Engineer: How does a nanobody grip a site where charged and polar side chains line helices beside a short loop? Such groups give up water on binding and need partners in return. The target is an RsaL-like HTH domain-containing protein from an unclassified Pseudomonas.

Target sequence: MKPNKSRNSALVRELVQRRVDHNLSQKAFWARFGISQANASRIETTAMLSPSLSILLQLYAQGVIPDERLAVCDARD

Starting nanobody: QVQLQESGGGLVQPGGSLRLSCAASGSISSSYYMGWYRQPPGKQREWVATIYRSGSLDYADSVKGRFAISRDNAKNTVYLQMNDLKPEDTAVYYCNANDLGRRSWGQGTQVTVSS

Folding the sequences together gives this model.
Amino acid sequence: MKPNKSRNSALVRELVQRRVDHNLSQKAFWARFGISQANASRIETTAMLSPSLSILLQLYAQGVIPDERLAVCDARD
Amino acid sequence: QVQLQESGGGLVQPGGSLRLSCAASGSISSSYYMGWYRQPPGKQREWVATIYRSGSLDYADSVKGRFAISRDNAKNTVYLQMNDLKPEDTAVYYCNANDLGRRSWGQGTQVTVSS
Repeated sequence: MKPNKSRNSALVRELVQRRVDHNLSQKAFWARFGISQANASRIETTAMLSPSLSILLQLYAQGVIPDERLAVCDARD
Repeated sequence: QVQLQESGGGLVQPGGSLRLSCAASGSISSSYYMGWYRQPPGKQREWVATIYRSGSLDYADSVKGRFAISRDNAKNTVYLQMNDLKPEDTAVYYCNANDLGRRSWGQGTQVTVSS
């Protein structure tokens, strides 16, 4: 099943605005989702998201997953 | 699409309080989030506060503990309670709604904090 490109594009644009609103760099924002800076740049440029990442980001964008909950799920920390 | 109309701005002394209201023409419960921005004189518009569809809240560091955003879905209105106001809070305050990459803005309401 192909990702919904128009929804993913709108989602990514909105998340970029949120990271800008919070004064977060591309690297700092996306690292919280376990995403490397290279992939973060590709996501912001192309809005290509796997289905699972798209679902996660939609829940985050709606506030279902608060920032503090996301921080405690960091696999590297 | 949502049309937004702010009210409640005015002139207030430092330490005072104001409550801003943002009345919407469409249901606010369908927006991914709603929020407040402000534009101080001669400066760029800056983010103030957000209320997400889930009910989660977020605030800019400069207003934490002094401002409170809230929502009344029955009245289709978002509020910004501003306490302990300071001269640096002087700005035009804008309400916004975001429906997944489509942002709607109100006309703005002036808040002036001056002794």

Analyst: Every structure and outcome here is a prediction, and none rests on measurement. Numbering runs sequentially along each chain, without an antibody scheme. Mutations are always in the binder, and each mutant is compared with the reference, the best design so far.

Engineer: Can Tyr33 to Arg in CDR1, with Asp99 to Asn in CDR3, be regarded as beneficial?

Analyst: Yes, the pair is predicted to help and becomes the reference. Tyr33 hydrogen-bonds to target Glu14, whereas Arg33 lies against it and forms a salt bridge, as binder Arg103 loses its own bridge there. Position 99 has no steady contact either way. Charge pairing plausibly helps, but neither mutation is isolated.

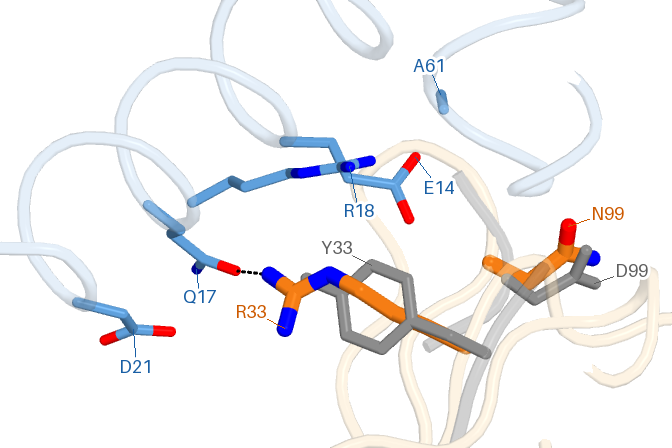
The Tyr33 to Arg, Asp99 to Asn mutant near target Glu14, with old side chains gray, new ones orange and target residues blue. Throughout, dashed lines are the polar contacts of just the one model drawn; only those that persist from model to model count as bonds in the text.

Engineer: Is binding lost with Tyr32 to Asn, in CDR1?

Analyst: No, predicted binding improves, and this is carried forward. Asn32 keeps the tyrosine's contacts with target Ala61 and Gln62 and adds a hydrogen bond to Glu14, so the small amide seems to fit between these patches. The binder also gains a Gly101 backbone bond to target Gln17 and an Arg103 salt bridge to target Asp21.

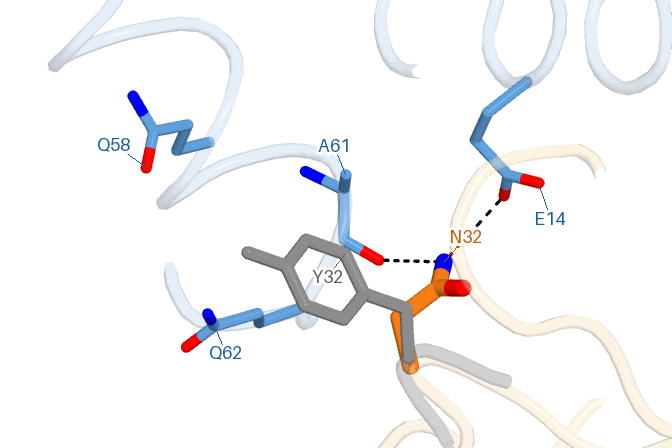
Tyr32 to Asn, with target Glu14, Ala61 and Gln62.

Engineer: Would Asp58 to Phe, in CDR2, be a gain or a loss?

Analyst: A large predicted loss, with no reliable binding geometry. Asp58 sits close to the like charge of target Asp67, but replacing it with a greasy ring may leave that carboxylate short of both water and partners.

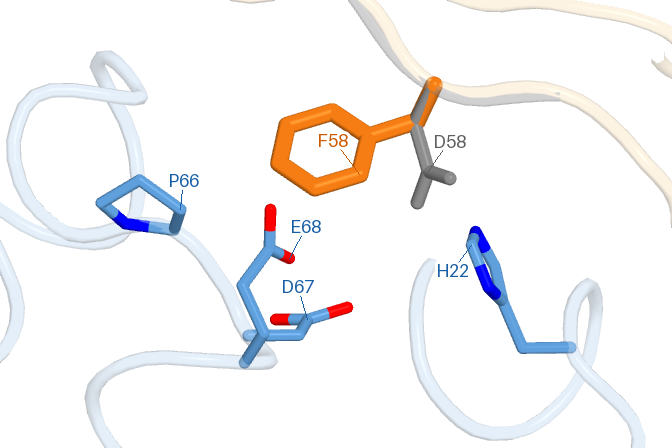
Asp58 to Phe, laid onto the earlier pose, with target His22 and Asp67.

Engineer: Does Arg33 to Gly, with Ser54 to Glu in CDR2, strengthen the hold?

Analyst: No, modelled binding gets weaker. Gly33 gives up the salt bridge to target Glu14. Glu54 keeps the backbone pairing with target Gln62 but loses serine's additional hydrogen bonds to the Gln62 and Gly63 backbone. Either loss could be responsible.

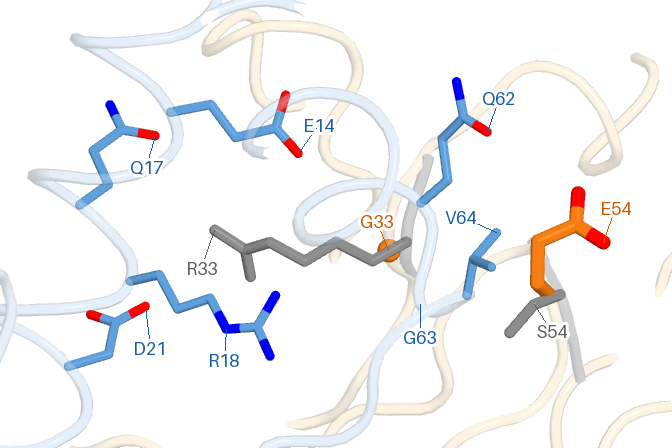
Ser54 to Glu and Arg33 to Gly, with target Glu14, Gln62 and Gly63.

Engineer: Rank Arg33 to Tyr, Tyr52 to Phe and Leu100 to Gly, together, against the reference.

Analyst: The reference is predicted to bind far more strongly, and the mutant has no dependable placement. It removes the charge facing target Glu14, the CDR2 hydroxyl that bonds to target Arg18, and a CDR3 contact with target Ala10. Their effects cannot be separated.

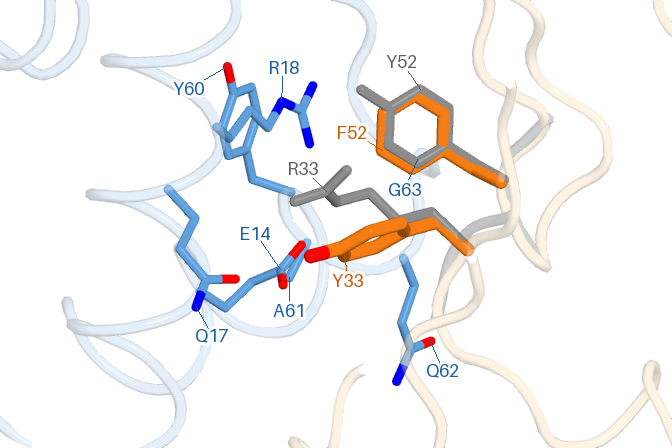
Tyr52 to Phe and Arg33 to Tyr, laid onto the earlier pose, with target Glu14 and Arg18.

Engineer: Is Gly101 to Lys, in CDR3, beneficial?

Analyst: No, it is predicted to be detrimental. The glycine's backbone bond to target Gln17 disappears, as does the bond from binder Asn98 to that residue, and lysine finds no lasting partner. Glycine may allow a loop shape that larger residues disfavor.

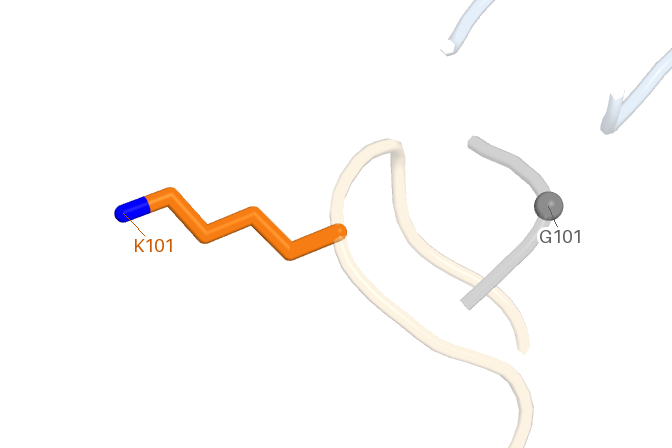
Gly101 to Lys, with the old binder laid onto the new pose and no target residue close enough to draw.

Engineer: Does binding suffer with Asp58 to Thr plus Asn98 to Arg?

Analyst: Yes, predicted binding declines sharply, leaving the complex poorly defined. Threonine removes the charge near target Asp67, while arginine replaces a compact CDR3 amide bonded to target Gln17. Crowding at 98 is conceivable, but either mutation could be at fault.

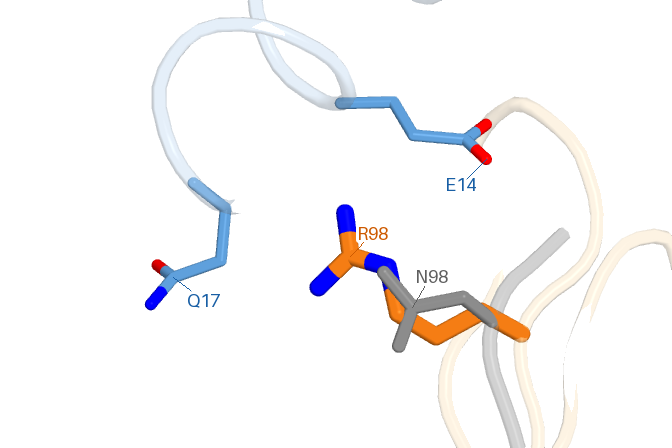
Asn98 to Arg, with target Glu14 and Gln17.

Engineer: Would Tyr52 to Leu alone be a gain or a loss?

Analyst: A large loss in the prediction, with no trustworthy arrangement. Tyr52 hydrogen-bonds to target Arg18 and rests against Arg18, Gln62 and Gly63. Leucine offers neither the hydroxyl nor the flat ring, so it probably cannot link helix and loop.

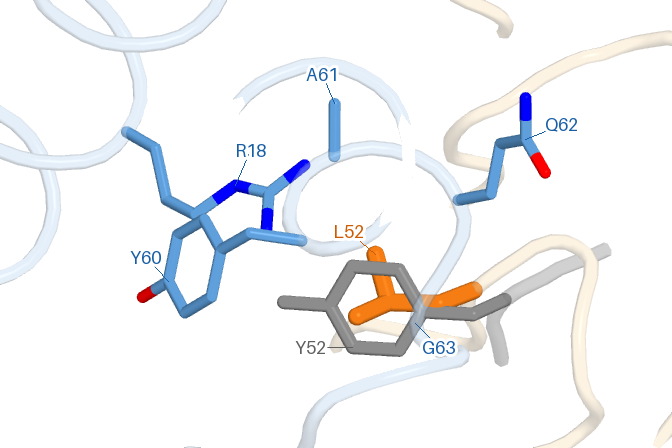
Tyr52 to Leu, with target Arg18, Gln62 and Gly63.

Engineer: Does Arg53 to Asp, in CDR2, tighten the grip?

Analyst: No, computed binding is much weaker. The backbone pairing with target Gln62 dwindles to a glancing contact, and binder Asn98 and Gly101 lose their bonds to target Gln17. Since Arg53 bonds through its backbone, the contacts leave the side chain's role unexplained.

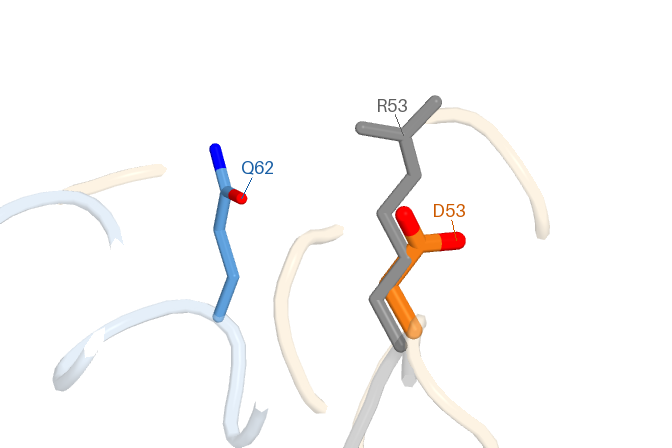
Arg53 to Asp, with target Gln62.

Engineer: Which binds more strongly, Asp58 to Leu or the reference?

Analyst: The reference, by a wide predicted margin, and the mutant has no credible pose. Like phenylalanine, leucine removes the repulsion with target Asp67 but offers no hydrogen bonds. The position appears to need a polar group.

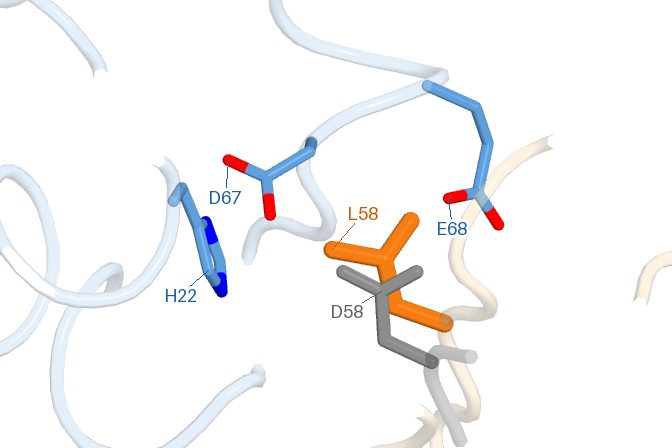
Asp58 to Leu, with target His22, Asp67 and Glu68.

Engineer: Can Arg103 to Lys, in CDR3, be counted as helpful?

Analyst: No, it is expected to weaken binding. Arg103 lies along target Gln17 and forms a salt bridge with Asp21, whereas lysine only grazes Gln17. Binder Asn98 and Gly101 lose their Gln17 bonds too. Charge alone apparently cannot replace arginine's broad, flat tip in this setting.

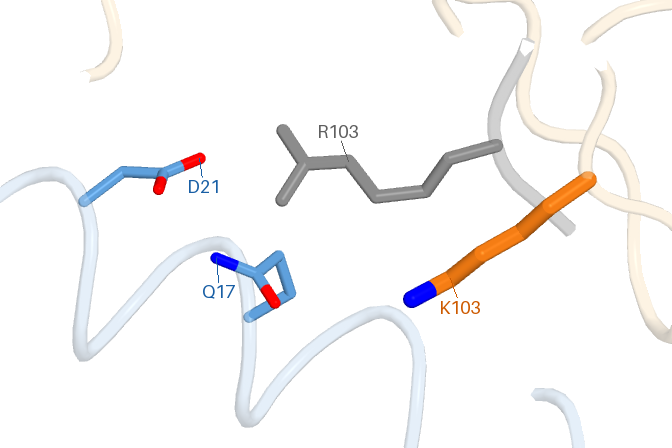
Arg103 to Lys, with target Gln17 and Asp21.

Engineer: Is binding lost with Ser56 to Leu, in CDR2?

Analyst: No, the prediction shows a gain, making this the reference. Serine's hydrogen bond to the target Gly63 backbone gives way to leucine resting on Gly63 and Pro66. Covering this nonpolar loop surface seems worth more than that bond.

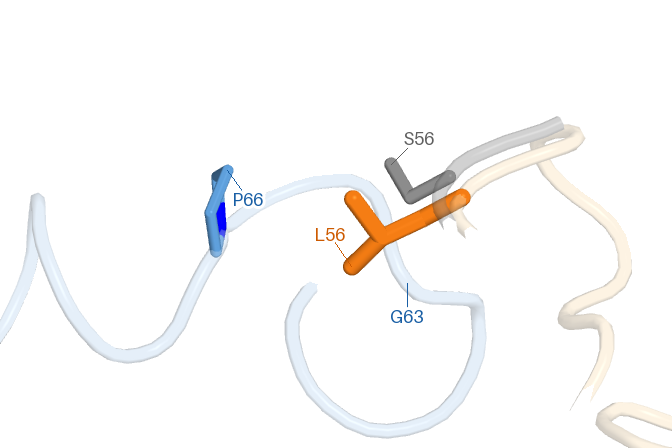
Ser56 to Leu, with target Gly63 and Pro66.

Engineer: Would Leu56 to Tyr, Asp58 to Gln and Arg103 to Asn together be a gain or a loss?

Analyst: A predicted gain, and all three are carried forward. Tyr56 still covers target Gly63 and Pro66, and adds hydrogen bonds to Glu68 and the Asp67 backbone. Gln58 keeps aspartate's hydrogen bond to target His22 and turns the repulsion with Asp67 into another bond. Asn103 gives up target Gln17 and Asp21, and binder Asn98 also releases Gln17. The CDR2 gains plausibly outweigh these losses, though no mutation earns individual credit.

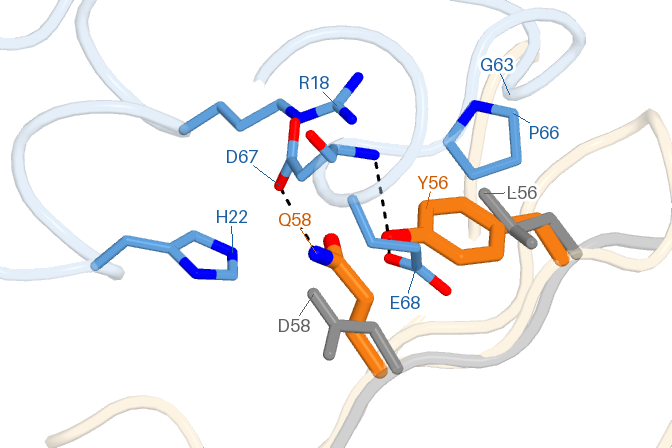
Leu56 to Tyr and Asp58 to Gln, with target His22, Pro66, Asp67 and Glu68.

Engineer: Does Tyr52 to Lys strengthen binding?

Analyst: No, predicted binding falls steeply, and no convincing complex emerges. Lysine lacks the ring that meets target Gln62 and Gly63, and would put positive charge where tyrosine bonds to target Arg18, probably adding repulsion.

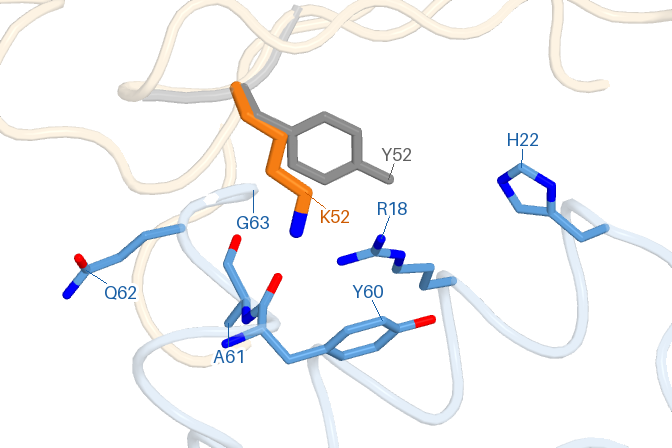
Tyr52 to Lys, laid onto the earlier pose, with target Arg18, Gln62 and Gly63.

Engineer: How does the combination of Arg53 to Tyr, Ser54 to Gly and Gly101 to Asn rank?

Analyst: The reference looks far stronger in the prediction. Tyr53 preserves the contacts with target Gln62, but Gly54 loses serine's hydrogen bonds to the Gln62 and Gly63 backbone. Asn101 loses glycine's backbone bond, which in this reference goes to target Glu14, and binder Asn32 lets go of target Glu14 and Ala61. Positions 54 and 101 are suspects, without proof.

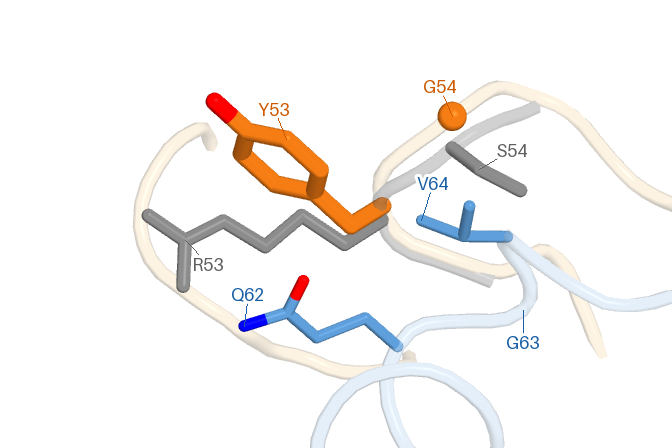
Ser54 to Gly and Arg53 to Tyr, with target Gln62, Gly63 and Val64.

Engineer: Are Tyr52 to Phe, Ser54 to Arg and Leu100 to Asn beneficial together?

Analyst: No, they are predicted to be highly detrimental, leaving the binder's position uncertain. Leu100 only brushes target Ala10 and Glu14, so likelier causes are the lost hydroxyl facing target Arg18 and a bulky arginine where serine nestles against target Gly63 and Val64. Neither is tested alone.

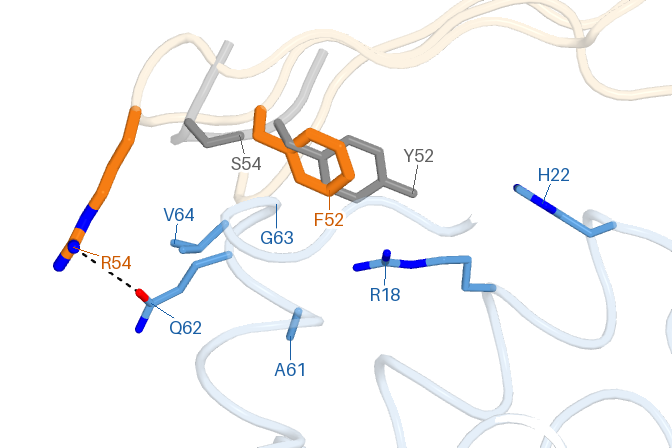
Tyr52 to Phe and Ser54 to Arg, with target Arg18, Gly63 and Val64.

Engineer: Is binding lost with Arg33 to Gly by itself?

Analyst: Yes, modelled binding declines. The salt bridge, backbone hydrogen bond and close contact with target Glu14 all vanish. Binder Gln58 also loses its bond to target His22, suggesting that Arg33 steadies the wider interface.

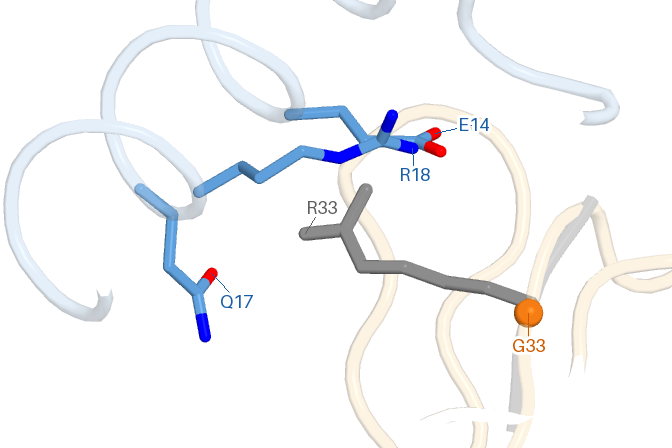
Arg33 to Gly, with target Glu14, Gln17 and Arg18.

Engineer: Which design is best overall?

Analyst: The one carrying Tyr32 to Asn, Tyr33 to Arg, Ser56 to Tyr, Asp58 to Gln, Asp99 to Asn and Arg103 to Asn. It is predicted to bind far better than the start, with a confidently modelled interface.

Final sequence: QVQLQESGGGLVQPGGSLRLSCAASGSISSSNRMGWYRQPPGKQREWVATIYRSGYLQYADSVKGRFAISRDNAKNTVYLQMNDLKPEDTAVYYCNANNLGRNSWGQGTQVTVSS

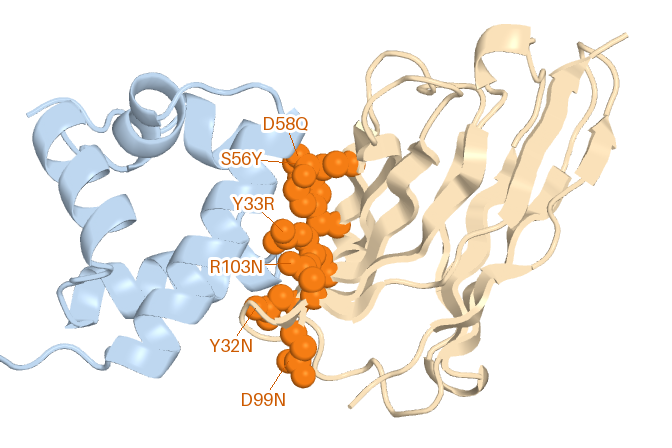
The final complex, with the target pale blue, the binder pale orange and side chains that differ from the start as orange spheres.

Engineer: What does this target want from a binder?

Analyst: The predictions favor surrounding target Glu14 with a positive Arg33, a small polar Asn32 and the backbone of Gly101. In CDR2 they favor tyrosine at 52 against target Arg18, backbone pairing with target Gln62 from 53 and 54, and a small hydroxyl at 54. Position 56 suits a larger side chain covering target Pro66, and the best design pairs tyrosine there with a neutral amide at 58, between target His22 and Asp67. Framework Tyr37 and Trp47 meet target Asp21 and His22, though neither is varied.

They disfavor leucine or lysine at 52, aspartate at 53, purely hydrophobic side chains at 58, glycine at 33 and lysine at 101. Nonpolar bulk appears to belong over the target's loop, with polar partners kept for its charged groups.